# Substitutions in a minibinder against an oxidoreductase dimerisation domain

The target is a pyridine nucleotide-disulphide oxidoreductase dimerisation domain-containing protein from a Gemmatimonadota bacterium.

Target sequence: MSDRFPVYGLFIDPALGRVGMTEKEAVAKGLNVLTATRRMSQIGRAKEMGETLGFAKLLVDADADTDLILGAAILGPGGDEIVNMLAAFMYSGLPCRRYPKSVLVHPTISELMPWILDSLKPVESSVG

Starting minibinder: ENEIERFIIDSLEDLLDSSDDPELRRLIRRLIRRVRRAFAKAASGEYEFYYDEEYGYYRIRDGDNEILRLRFRPDQ

Predicted complex (target, then binder):
């Protein structure tokens, strides 16, 4: 439809991928957001690769009927690939509860998505 | 130019603000410094900063050494 959001991959070690907005941007827009994080050390495939130093963060609109993914950043192996998949999902307009949970290929870095979605919590308010 | 640098730094800072792991925080701070230094040296002309049309990457290089490589997808 109309709106576009940034998507990029930085090939440093470890890789960084980003899609959508940061928490600061979402809060500044007056959105009520949920966040979750996941360390690469908690991901089996990252452990297999020995690439355990890294971090993923996801932002979701806290509106109970929309719960759209607002953005993500992944510092770790495959971060650039994961944000491509997230961009495709976000472009579909589907709420995050529609994200596939039990059919993902194992072991992969991108299977972190069901785990991180189960950990969503409200963000701390910023005083503006 | 620093617009691409800003996107990278904002993402790293967002992750830093969300981390309570000292080792991860040290990594993120180191990456922020590396990115800022790379763009500063590109601005001074010590490093080359360019868009590689053949591969679709922005790159910062020091001679033969690749310093940073960025794939930006303006898929709109």
């Amino acid at each position: 439809m109309s709106d576009r959001f940034p998507v990029y991959g930085l090939f440093i070690d470890p890789a960084l991928g980003r899609v959508g907005m940061t928490e600061k941007e979402a809060v500044a827009k007056g959105l009520n957001v949920l966040t979750a994080t996941r360390r690469m050390s908690q991901i089996g495939r990252a452990k297999e690769m020995g690439e355990t130093l890294g971090f993923a963060k996801l932002l979701v609109d806290a509106d109970a009927d929309t719960d759209l993914i607002l953005g993500a950043a992944i510092l770790g192996p495959g971060g650039d690939e994961i944000v491509n998949m997230l961009a495709a999902f976000m472009y579909s307009g589907l709420p995050c509860r529609r994200y596939p949970k039990s059919v993902l290929v194992h072991p992969t870095i991108s299977e972190l998505m069901p785990w991180i979605l189960d950990s969503l919590k409200p963000v701390e308010s910023s005083v503006g | 130019e620093n617009e691409i640098e800003r996107f990278i730094i904002d993402s790293l800072e967002d992750l830093l603000d969300s981390s309570d792991d000292p080792e991860l925080r040290r990594l993120i701070r180191r990456l922020i410094r590396r990115v800022r230094r790379a763009f500063a040296k590109a601005a001074s002309g010590e490093y080359e900063f360019y868009y590689d049309e053949e591969y679709g990457y922005y790159r910062i290089r020091d001679g033969d050494n690749e310093i940073l490589r960025l794939r930006f997808r303006p898929d709109q």

Every structure, and every gain, loss or tie described here, is computed rather than measured.

## Mutant 1

Q: What does L12Y+L24I, in the binder's first and second helices, do?

A: It is predicted to strengthen binding and becomes the running best. Y12 keeps leucine's contact with target L16 and also reaches target L10, while I24 keeps target F55 but loses L53 and G54. The larger ring may cover more hydrophobic surface, though neither substitution is tested alone.

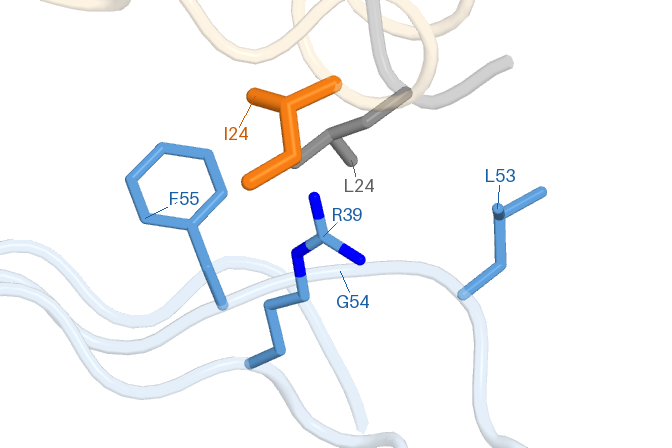
L24I near target R39, L53, G54 and F55, with the old side chain gray, the new one orange and target residues blue. The close-ups each come from a single predicted structure, whose polar contacts are dashed; only those that persist from model to model count as bonds in the text.

## Mutant 2

Q: How does L27W+R69V, in the second helix and third strand, fare?

A: It comes out far behind in the prediction and is dropped. W27 adds target G54 to leucine's partners P14, L53 and L75, and V69 retains arginine's contacts with target F11. Binder R73 loses its backbone hydrogen bond to target V7. Tryptophan's bulk may shift the binder, but either substitution could be responsible.

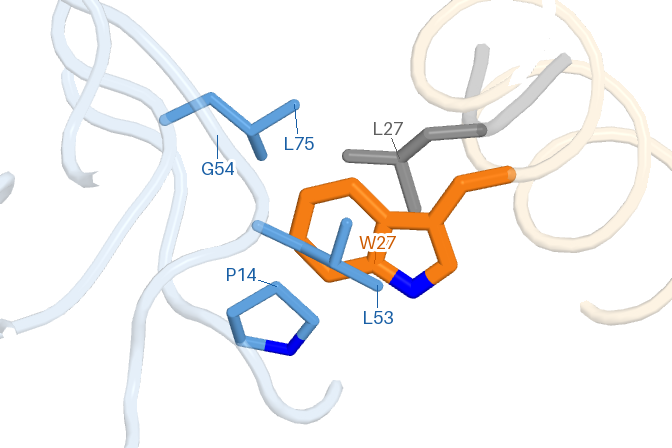
L27W with target P14, L53, G54 and L75.

## Mutant 3

Q: What follows from R71H, in the third strand?

A: This substitution is expected to enhance affinity and is carried forward. Both residues make the same backbone hydrogen bond with target G9, so the contacts do not explain the gain.

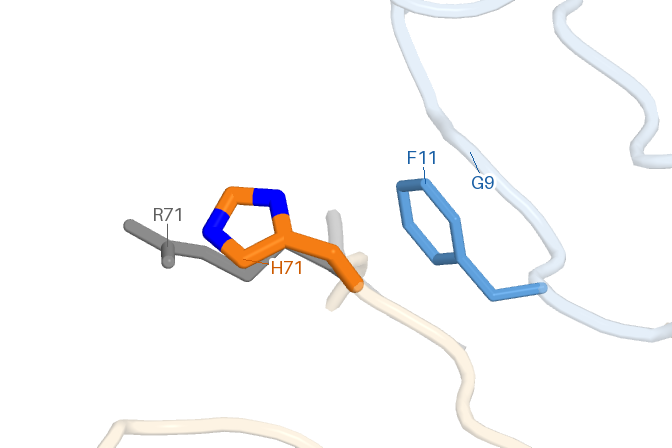
R71H beside target G9 and F11.

## Mutant 4

Q: What is the effect of L31M, in the second helix?

A: Predicted binding is about the same, so L31 stays. Methionine keeps target P14 and trades target L75 for I12, suggesting that a flexible hydrophobic side chain of similar size also suits this patch.

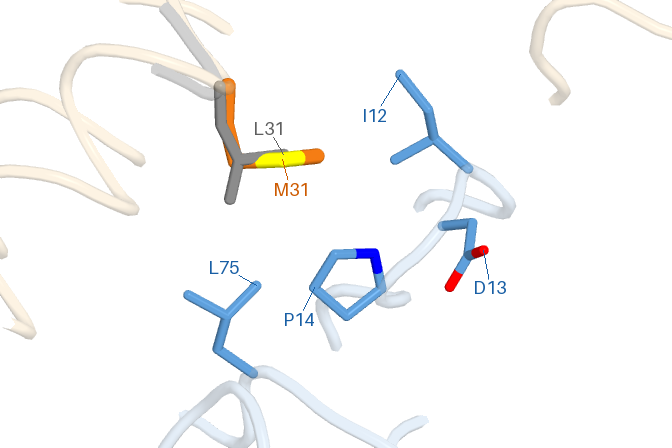
L31M with target I12, D13, P14 and L75.

## Mutant 5

Q: How does F72M, in the loop after the third strand, compare?

A: It is computed to be favorable and joins the running best. Like phenylalanine, methionine rests against target Y8, and binder Q76 gains a hydrogen bond to the backbone of target V7. A more flexible side chain may help the tail settle.

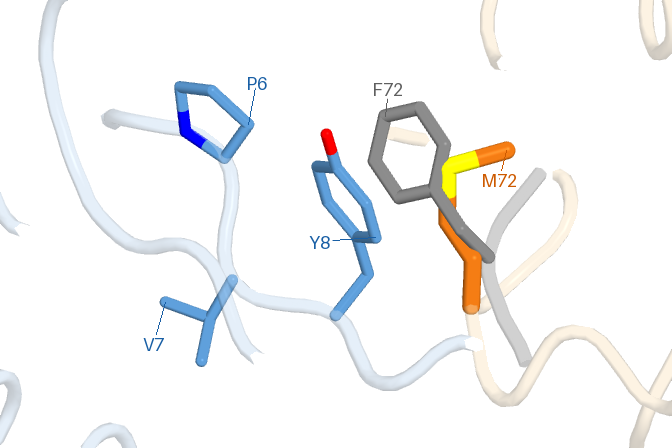
F72M near target P6, V7 and Y8.

## Mutant 6

Q: What does the charge reversal D20K, between the helices, do?

A: It is computed to be neutral and is not kept. D20 has no lasting target contact, whereas K20 forms a salt bridge with target E124. Binder E23 also pairs with target R39, but binder Q76 loses its hydrogen bond. Exposed salt bridges often contribute little, which may apply here.

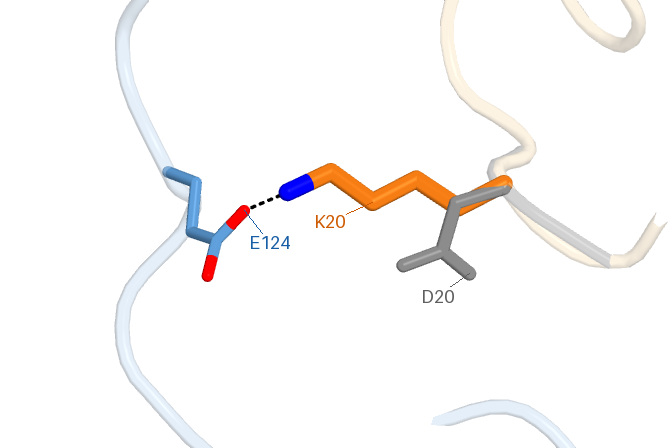
D20K with target E124.

## Mutant 7

Q: What happens with L31V+R69A, in the second helix and third strand?

A: The pair is predicted to weaken binding and is discarded. V31 exchanges target L75 for I12. A69 preserves the backbone hydrogen bond to target F11 but loses arginine's packing against it. Methionine makes the same exchange at position 31 harmlessly, which casts suspicion on R69A without clearing the smaller valine.

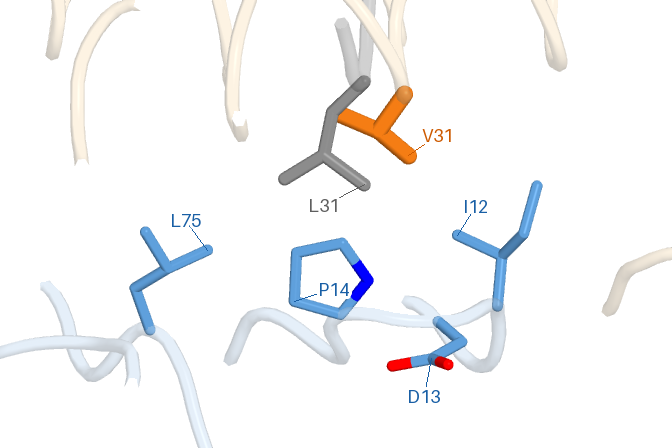
L31V near target I12, D13, P14 and L75.

## Mutant 8

Q: How does N2H, near the binder's amino terminus, fare?

A: It comes out level in the prediction, and N2 remains. Neither side chain engages the target consistently, which probably explains the tie.

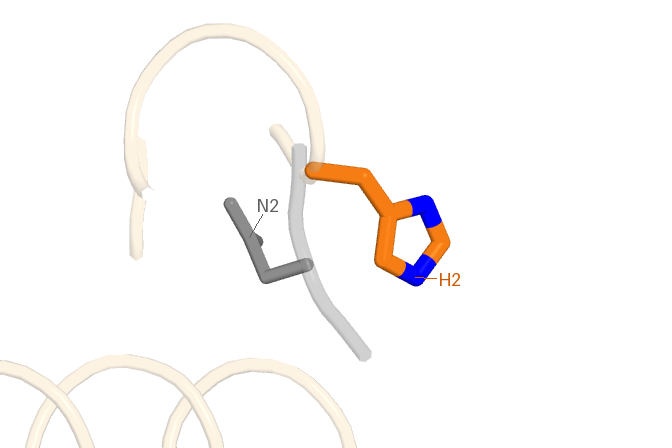
N2H, with no target residue close enough to draw.

## Mutant 9

Q: What results from R69I+D75E, in the third strand and the tail?

A: This mutant is expected to reduce affinity and is set aside. I69 retains arginine's contacts with target F11, although binder H71 loses its own contact with that ring. Either acid at position 75 only grazes target R4. The branched isoleucine may disturb its strand neighbor, but its effect is not isolated.

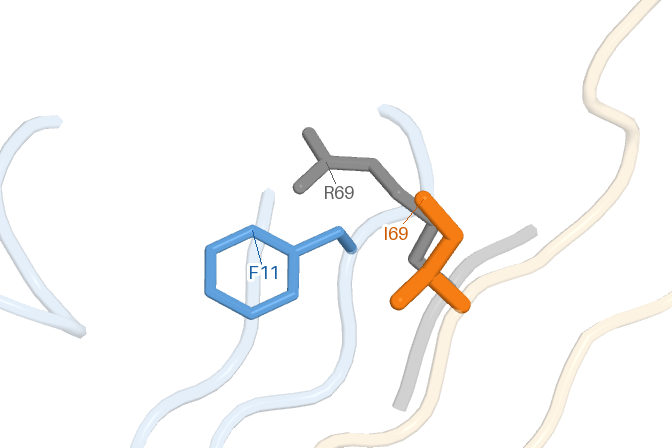
R69I beside target F11.

## Mutant 10

Q: What does L70N+Q76I, in the third strand and at the carboxyl terminus, do?

A: It is predicted to impair binding severely, so the running best stands. L70 lies against target Y8 and L10, which the polar asparagine scarcely reaches. I76 loses glutamine's hydrogen bond to target V7. Lost hydrophobic packing is a likely cause, and the tail may add to it.

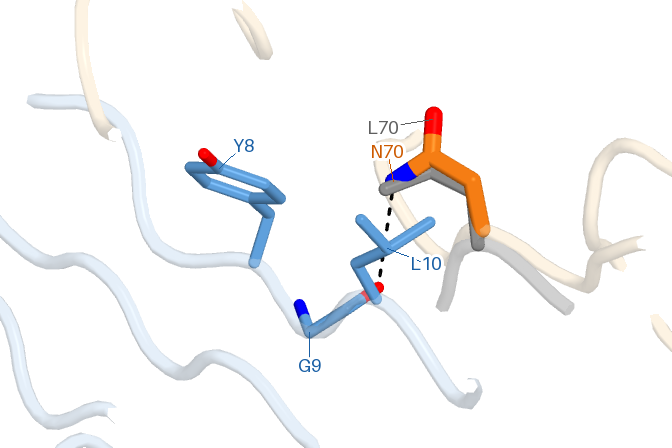
L70N with target Y8, G9 and L10.

## Mutant 11

Q: How does R69D+L70N, at adjacent strand positions, compare?

A: It is computed to be unfavorable and is dropped. D69 keeps the backbone hydrogen bond to target F11 without arginine's packing, and N70 again forfeits close contact with target Y8 and L10. Both mutants containing L70N fall behind, suggesting that this site prefers a hydrophobic side chain.

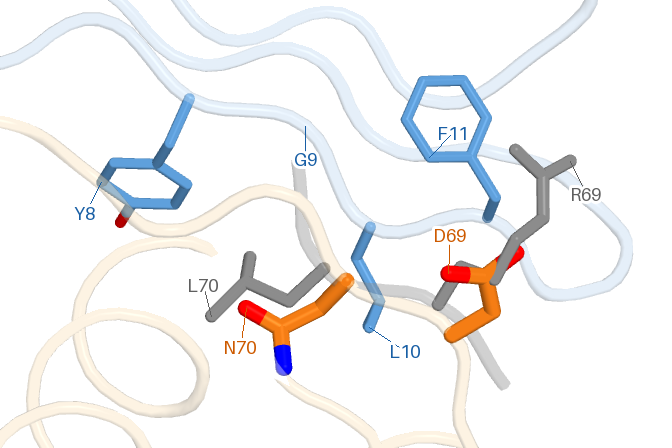
R69D+L70N along target Y8, G9, L10 and F11.

## Mutant 12

Q: What follows from L31W+L68P, in the second helix and third strand?

A: The pair is expected to reduce affinity sharply and is rejected. W31 touches target I12 in place of P14 and L75, and binder R34 loses target I12 and D13. P68 meets target L10 and I12 more closely than leucine does, but proline tends to distort strands. That distortion, tryptophan's bulk or both could account for the loss.

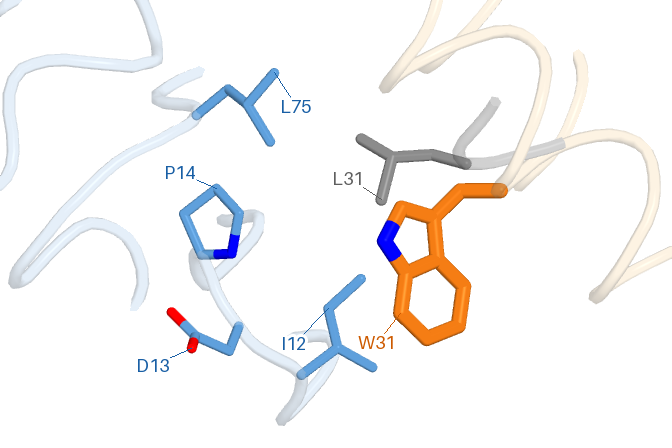
L31W with target I12, D13, P14 and L75.

## Mutant 13

Q: What is the effect of F7R+I24L, in the first and second helices?

A: It comes out ahead in the prediction and becomes the running best. R7 makes a backbone hydrogen bond to target Y8, replacing phenylalanine's packing there. Restoring L24 recovers target L53 alongside G54 and F55. Either substitution may supply the gain, and the reversal hints that Y12 drives the result of mutant 1.

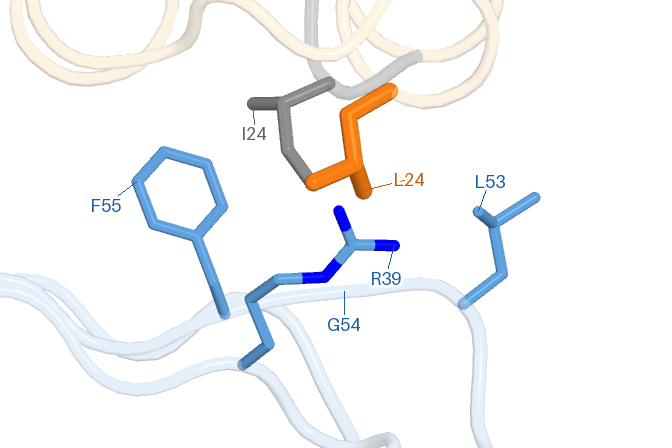
I24L near target R39, L53, G54 and F55.

## Mutant 14

Q: How does Y12F+H71R, in the first helix and third strand, fare?

A: It is predicted to weaken binding, so Y12 and H71 stay. F12 still touches target L10 and L16, and R71 still meets target G9 and F11, so these contacts offer little explanation. Binder L68 does lose target L10. The result agrees with the preference for histidine in mutant 3, though tyrosine's hydroxyl may also matter.

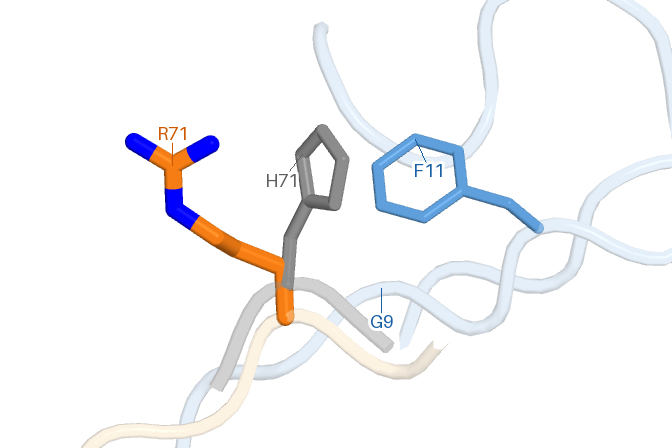
H71R beside target G9 and F11.

## Mutant 15

Q: What does L27Q+R34K, within the second helix, do?

A: Expected affinity hardly moves, and neither substitution is kept. Q27 holds target L53 but loses P14, which binder L31 picks up, perhaps in compensation. K34 gives up only arginine's faint contact with target I12 and D13.

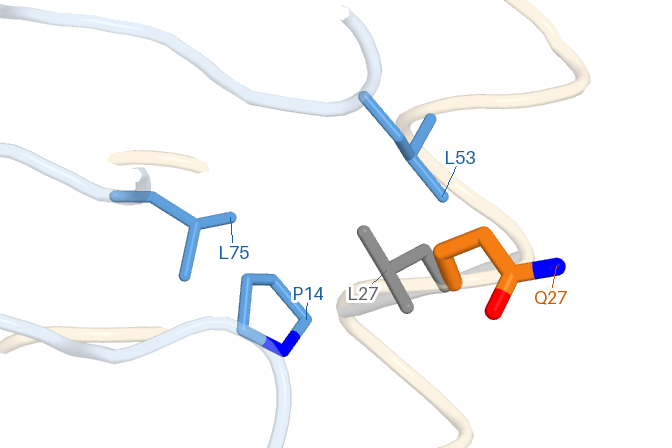
L27Q with target P14, L53 and L75.

## Mutant 16

Q: What happens with H71K, in the third strand?

A: The prediction is a tie, and H71 remains. Lysine keeps histidine's contacts with target G9 and F11 and adds a salt bridge to target D80. Meanwhile, binder S11 loses its hydrogen bond to target R18, possibly offsetting the new pairing.

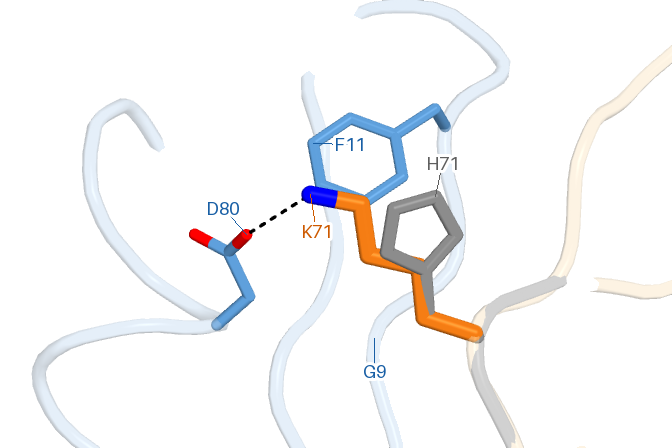
H71K near target G9, F11 and D80.

## Mutant 17

Q: How does S11A+D21A, in the first helix and the following loop, compare?

A: It leaves predicted binding essentially unchanged and is not adopted. A11 still touches target R18 but lacks serine's hydrogen bonds to target Y8 and R18. A21 loses aspartate's salt bridge with target R39. These polar contacts appear dispensable, at least when removed together.

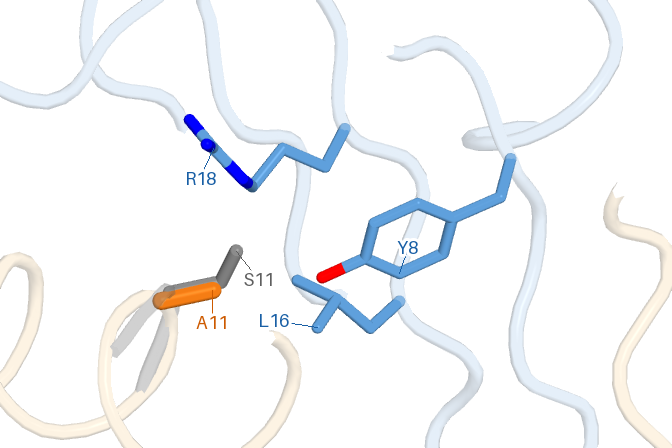
S11A with target Y8, L16 and R18.

## What the target wants from a binder

The overall best is mutant 13, which differs from the starting design by F7R+L12Y+R71H+F72M. It comes out far ahead of the start in the prediction, with a confidently modelled interface.

Final sequence: ENEIERRIIDSYEDLLDSSDDPELRRLIRRLIRRVRRAFAKAASGEYEFYYDEEYGYYRIRDGDNEILRLHMRPDQ

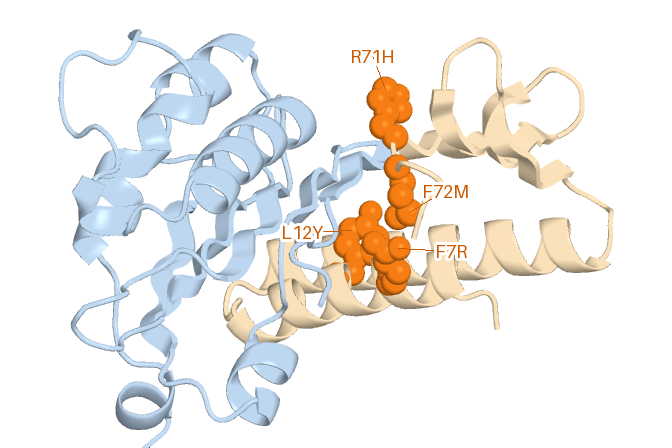
The final complex, with the target pale blue, the binder pale orange and side chains that differ from the start as orange spheres.

The predictions favor a binder strand whose backbone pairs with target F11 and G9 through positions 69 and 71, with hydrophobic L70 covering target Y8 and L10. Histidine over arginine at 71 and methionine over phenylalanine at 72 are the only gains isolated by single substitutions, and lysine serves about as well at 71. Arginine looks safest at 69, since every replacement falls behind, although always alongside another substitution.

On the helices, the predictions favor tyrosine at 12 against target L10 and L16, and R7 together with L24. Medium-sized hydrophobic side chains at 15, 24 and 31 cover target F55, A73, L53, I12 and L75. Binder D14 and S18 make polar contacts with target K57, but they, like binder L15, are untested.

The predictions disfavor mutants carrying tryptophan at 27 or 31, proline at 68 or asparagine at 70, though each is seen only in pairs. Adding or removing salt bridges at binder positions 20, 21 and 71 changes little, so strand pairing and well-fitted hydrophobic contacts appear to be the better priorities.